# Nanobody design against an Intrasporangium DUF6188 family protein

The site on this DUF6188 family protein poses a problem of mixed chemistry. Its strands and loops place aromatic and aliphatic side chains, which favor burial, beside amides and charges, which need partners once water is displaced. Every structure and outcome here is computed, and none has been tested by experiment.

Target sequence: MIPSLSDKVLEIAKLDFALMLWTEDNWQITLAGDAVIRRPDHVAERVDTTAQEDQPPESVRALIGRKITGLSVSDRGDLTLSLDDIVIECPVGVDYESWQLNGPRGEIIVCGPGGRLTEWGPRRD

Starting nanobody: QVQLVESGGGLVQPGGSLRLSCAASGFDFSYYQLGWFRQDPGKEREFVAALLPNGDTTAYADSVKGRFTISRDNAKNTLYLQMNNPKPEDTAVYYCARPVMLLSAASRSRRNYWGQGTQVTVSS

Predicted complex (target, then binder):
Amino acid sequence: MIPSLSDKVLEIAKLDFALMLWTEDNWQITLAGDAVIRRPDHVAERVDTTAQEDQPPESVRALIGRKITGLSVSDRGDLTLSLDDIVIECPVGVDYESWQLNGPRGEIIVCGPGGRLTEWGPRRD
Amino acid sequence: QVQLVESGGGLVQPGGSLRLSCAASGFDFSYYQLGWFRQDPGKEREFVAALLPNGDTTAYADSVKGRFTISRDNAKNTLYLQMNNPKPEDTAVYYCARPVMLLSAASRSRRNYWGQGTQVTVSS
């Protein structure tokens, strides 16, 4: 099952051949597909997930400190992450994995090509 | 600059044990998943095991569950694969990796970091 992650706060955002996001309570969201950030009063901003940048673009840095208000996955495997009025979309790819979620209790969800999900965890205790 | 250097490969008898090491540098261990993949000649690299930064989170291919253990020493920036009770079908070149995605060796391969590989041979 896809966790909602609602009320969790993003602590870290990195661009290192993926958009890598971390919550204060050790959830990690990794977006390696064609991710797009939509913010009020901005044109849609594509994240170059093939890039590695020590200082990520302002659109990525603006995510730090924001609270997650929703996380959903379409029937096709497209991921949508909501941070109040900021929306991040990561569509499913056909050739490679597009996104991954990891949680502090051993939760792992990997979205493979065509939207096929592979899951491990959580740990029982 | 990211570097991954494997060691510890060699010949092992079935039922014995062998420990592979991977010295990592050039990145903060605390933010990245690390893993072991292996490759038979003429085949693609296959997932063996991974260690995620979220607590004590590990994942194993079904073929090695209960026999192999992945671990790390953060003070030494070193990843380990303990191979217990190896079988002849475990013979392969083993690669340490920092993959972008957990499962795919063929994921946009130029975005993954790999070591040079270390040969493990399980005698029959």

Numbering runs sequentially along each chain, not by an antibody scheme. Mutations are always in the binder, and each design is compared with its parent, the best design so far.

## Q33N+L102F

Q33N+L102F is predicted to diminish binding sharply. In CDR1, the shorter N33 loses the hydrogen bond Q33 makes to target Q100. In CDR3, F102 keeps the backbone bond to Q100 but loses leucine's packing against target I108, V110 and W120. Either loss could be responsible.

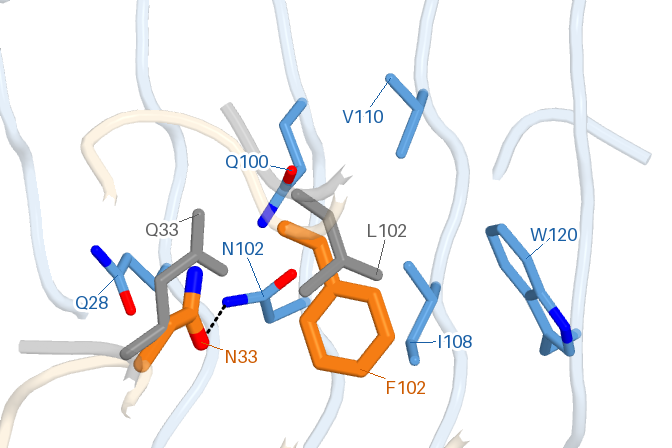
Q33N+L102F near target Q100, I108 and W120, with old side chains gray, new ones orange and target residues blue. Each close-up shows one of several predicted models, with close polar atoms joined by dashes; only those that persist from model to model count as bonds in the text.

## L102A+L103Y

This pair comes out behind in the prediction. A102 retains the backbone bond but is too small to reach the target's hydrophobic patch, while Y103 only grazes target T118 and W120, which L103 rests against. Poorer nonpolar burial is the likely cost.

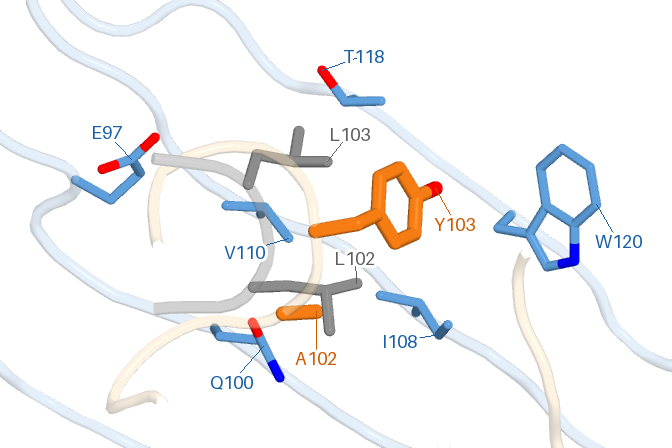
L102A+L103Y with target I108, V110, T118 and W120.

## L103M+A106I

L103M+A106I is predicted to be harmless, with no clear gain. Flexible, nonpolar M103 preserves the packing against target T118 and W120 and adds a backbone hydrogen bond to E97. Binder A106 skims target Y96, and I106 finds no lasting partner. The starting nanobody remains the parent.

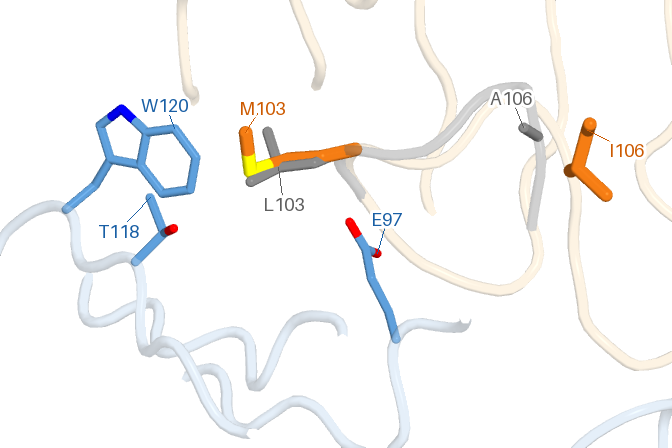
L103M+A106I with target E97, T118 and W120.

## P53Q+L102F

P53Q+L102F is expected to give a stronger binder and becomes the parent. In CDR2, a proline with little contact gives way to a glutamine that hydrogen-bonds to target N102. F102 keeps the backbone bond and now lies against target I108 and W120, though not V110. Phenylalanine can therefore fit here, which casts suspicion on Q33N in the earlier pairing.

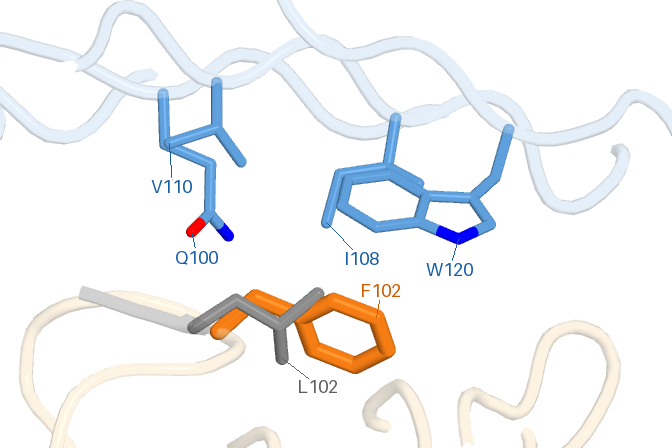
L102F with target Q100, I108, V110 and W120.

## S104T

Alone, S104T is predicted to be very harmful. Binder S104 hydrogen-bonds to target E97, whereas T104 makes no steady contact. Threonine still has a hydroxyl, so its added methyl may disturb the hydroxyl's orientation or the shape of CDR3.

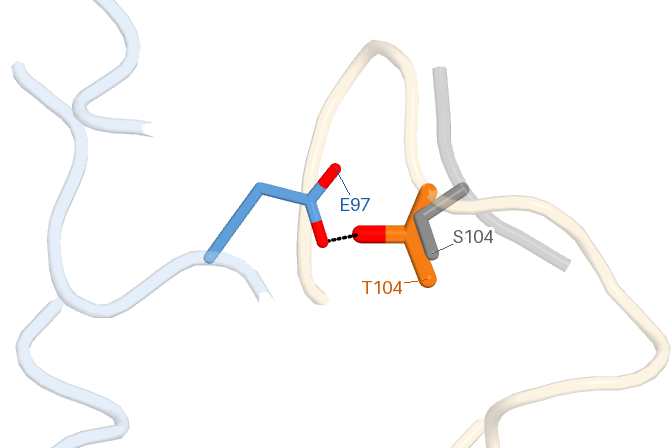
S104T beside target E97.

## N54K+Y113N

The prediction puts N54K+Y113N far behind, and the binder shifts position. K54 loses asparagine's hydrogen bond to the target P104 backbone. At the end of CDR3, N113 gives up tyrosine's bond to target D16 and its packing against D16 and F17. Losing both footholds plausibly explains the movement.

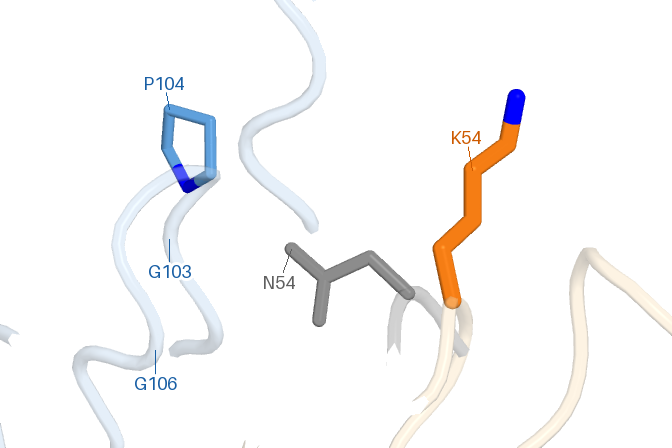
N54K near target G103, P104 and G106.

## D56N+F102H

A much weaker binder is expected from D56N+F102H. Neutral N56 forfeits the salt bridge to target R123. H102 touches the same residues as phenylalanine, but its polar ring may be costly to bury against target I108 and W120. Binder Q53 also loses its bond to target N102.

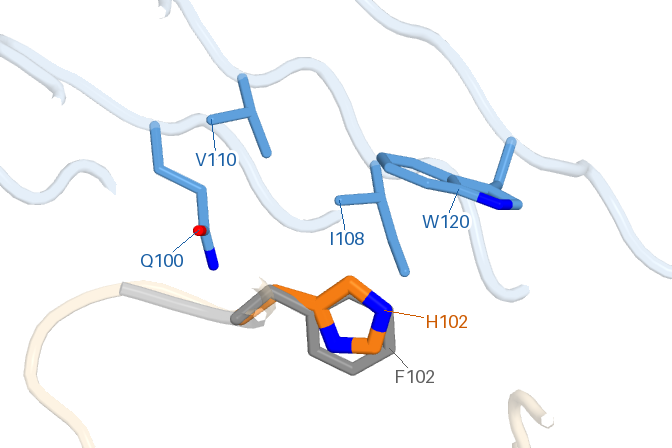
F102H with target Q100, I108, V110 and W120.

## Y31R+D56L

Y31R+D56L is predicted to boost binding, and both mutations are carried forward. R31 preserves tyrosine's packing against target I12 and W22, presumably through its aliphatic stem, and the backbone bond to W22. L56 trades the salt bridge with target R123 for packing against R105. That bridge thus looks dispensable, pointing toward F102H as the previous design's problem.

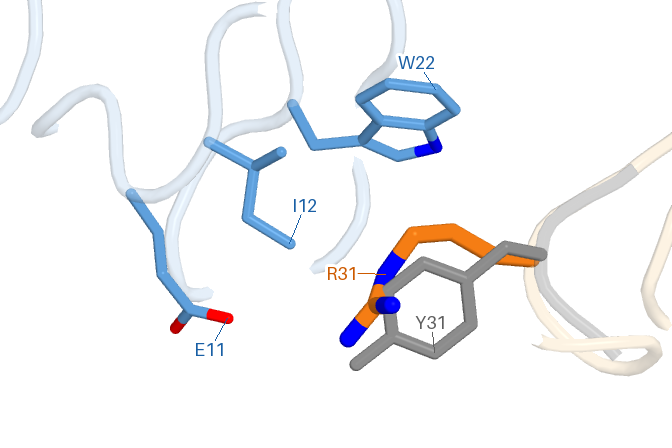
Y31R with target E11, I12 and W22.

## R98H+Y113N

R98H+Y113N is predicted to be severely harmful. Shorter and mostly uncharged, H98 loses the CDR3 arginine's salt bridge to target D16. N113 still touches target F17 but also releases D16. The binder shifts again, suggesting that this acidic loop residue helps hold it in place.

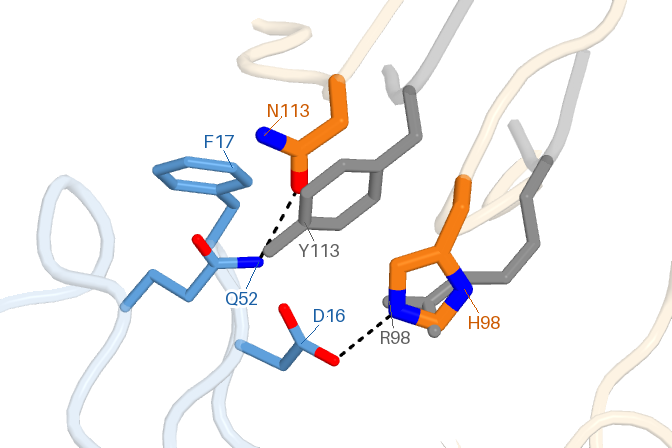
R98H+Y113N with target D16, F17 and Q52.

## Q33L

By itself, Q33L comes out far behind in the prediction. Leucine cannot replace glutamine's hydrogen bond to target Q100, and several CDR2 contacts disappear as well. This position appears to need a well-placed polar group.

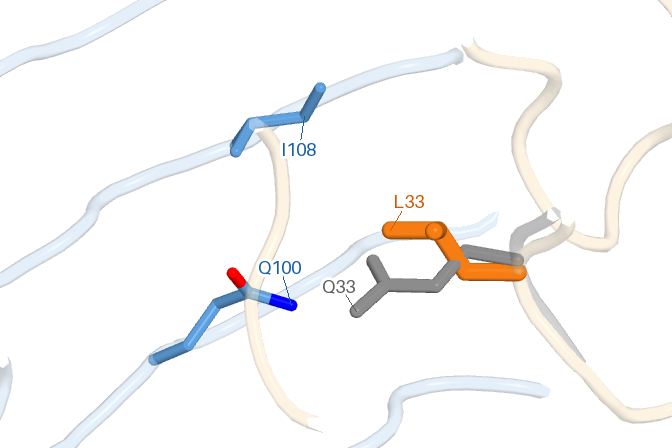
Q33L near target Q100 and I108.

## Q33D+Q53Y

Q33D+Q53Y is predicted to diminish binding greatly. D33 hydrogen-bonds to target N102 as well as Q100. Y53 exchanges glutamine's bonds to target Q28 and N102 for bonds to the N26 and G103 backbones, plus some packing. The contacts do not explain the result, though burying aspartate's charge could be costly.

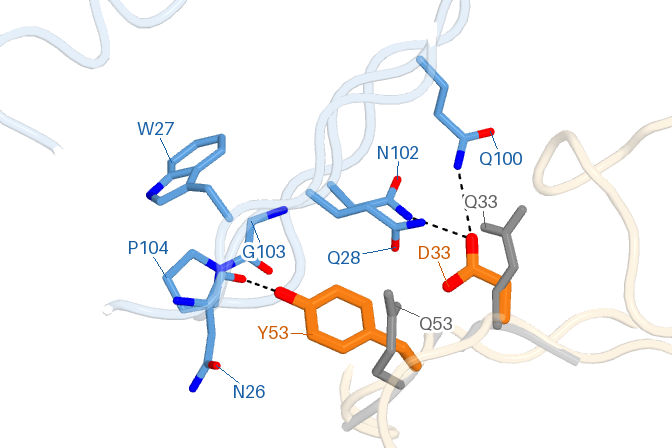
Q33D+Q53Y among target N26, Q28, Q100, N102 and G103.

## Q33K+R111K

This combination is expected to be a far weaker binder. K33 bonds to target T30 and N102 instead of Q100, bringing a charge among neutral side chains. In CDR3, K111 still touches target F17 but loses arginine's bonds to the F17, A32 and T49 backbones, which a single amino group is poorly shaped to reproduce. Either mutation may be responsible.

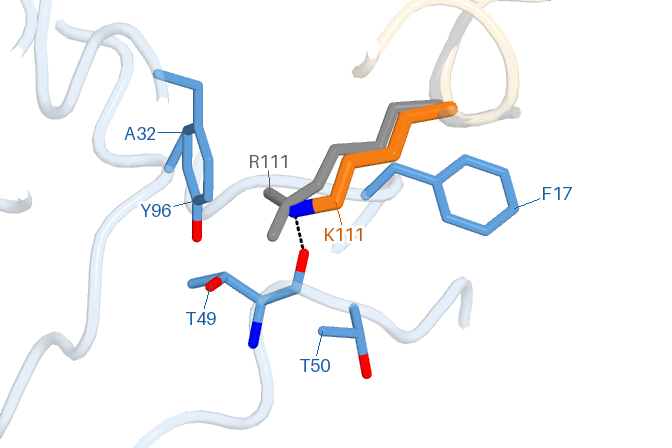
R111K with target F17, A32, T49 and T50.

## R31L+A105G

R31L+A105G comes out level in the prediction and is not kept. L31 matches arginine's packing against target I12 and W22 and its backbone bond, suggesting that charge is optional here. In CDR3, A105 has no steady contact and G105 merely brushes target E97.

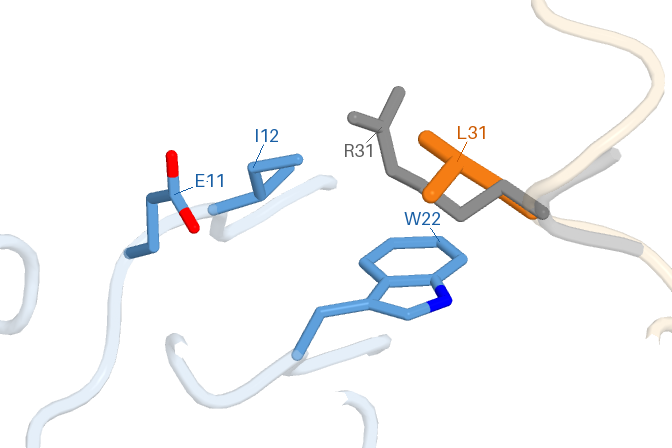
R31L with target E11, I12 and W22.

## L52N

L52N is predicted to be helpful and joins the parent. N52 keeps leucine's contact with target I108 but not with N102 or G106, and forms no hydrogen bond to the target. The benefit may be indirect: binder Q33 gains a bond to target N102, Q53 switches to the G103 backbone, and T57 settles against I108.

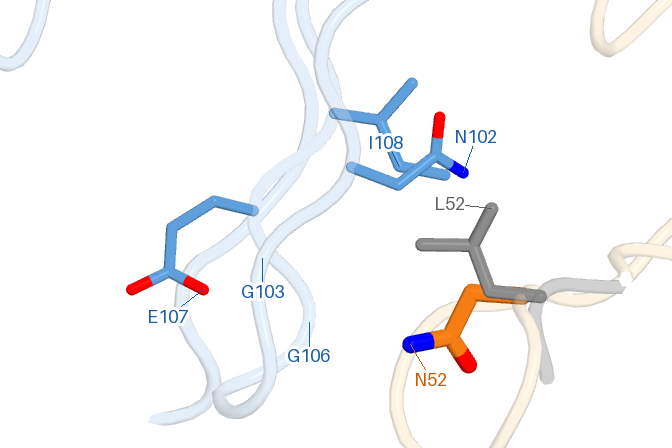
L52N near target N102, G103, G106 and I108.

## R108L

R108L is predicted to leave binding about unchanged and is not adopted. The CDR3 arginine's salt bridge to target D34 and hydrogen bonds to A32, G33 and T49 give way to leucine packing against Y96 and E97. Binder R111 gains bonds to the target F17 and A32 backbones, perhaps compensating. The S104 bond to target E97 also vanishes, so its loss alone may not explain S104T.

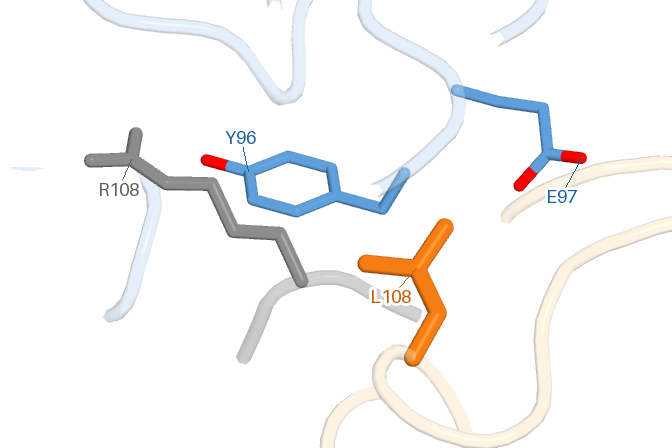
R108L beside target Y96 and E97, with the old binder overlaid on the new pose.

## Y31R+L52N+P53Q+D56L+L102F

The best design overall carries these mutations. It comes out far ahead of the starting nanobody in the prediction, with a confidently modelled interface.

Final nanobody: QVQLVESGGGLVQPGGSLRLSCAASGFDFSRYQLGWFRQDPGKEREFVAALNQNGLTTAYADSVKGRFTISRDNAKNTLYLQMNNPKPEDTAVYYCARPVMFLSAASRSRRNYWGQGTQVTVSS

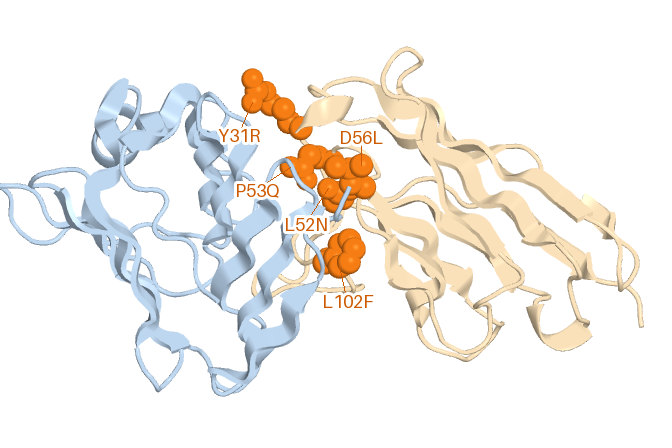
The whole final complex, with the target pale blue, the binder pale orange and side chains that differ from the start as orange spheres.

## What the target wants

The predictions favor sizeable nonpolar side chains at binder 102 and 103, such as phenylalanine and leucine, covering target I108 and W120 while the backbone at 102 bonds to Q100. They favor glutamine at 33, facing target Q100 and N102, and serine at 104 beside E97. In CDR2, they favor the neutral amides N52, Q53 and N54, the latter two bonding to target backbone, followed by leucine at 56. Binder R98 and Y113 appear to anchor target D16, with R111 against F17, though none was changed alone.

Binder 31 and 108 look more tolerant, accepting arginine or leucine. The clearest things to avoid are leucine at 33 and threonine at 104. Paired mutations also argue against other replacements at 33, a small or polar residue at 102, and giving up the contacts with target D16.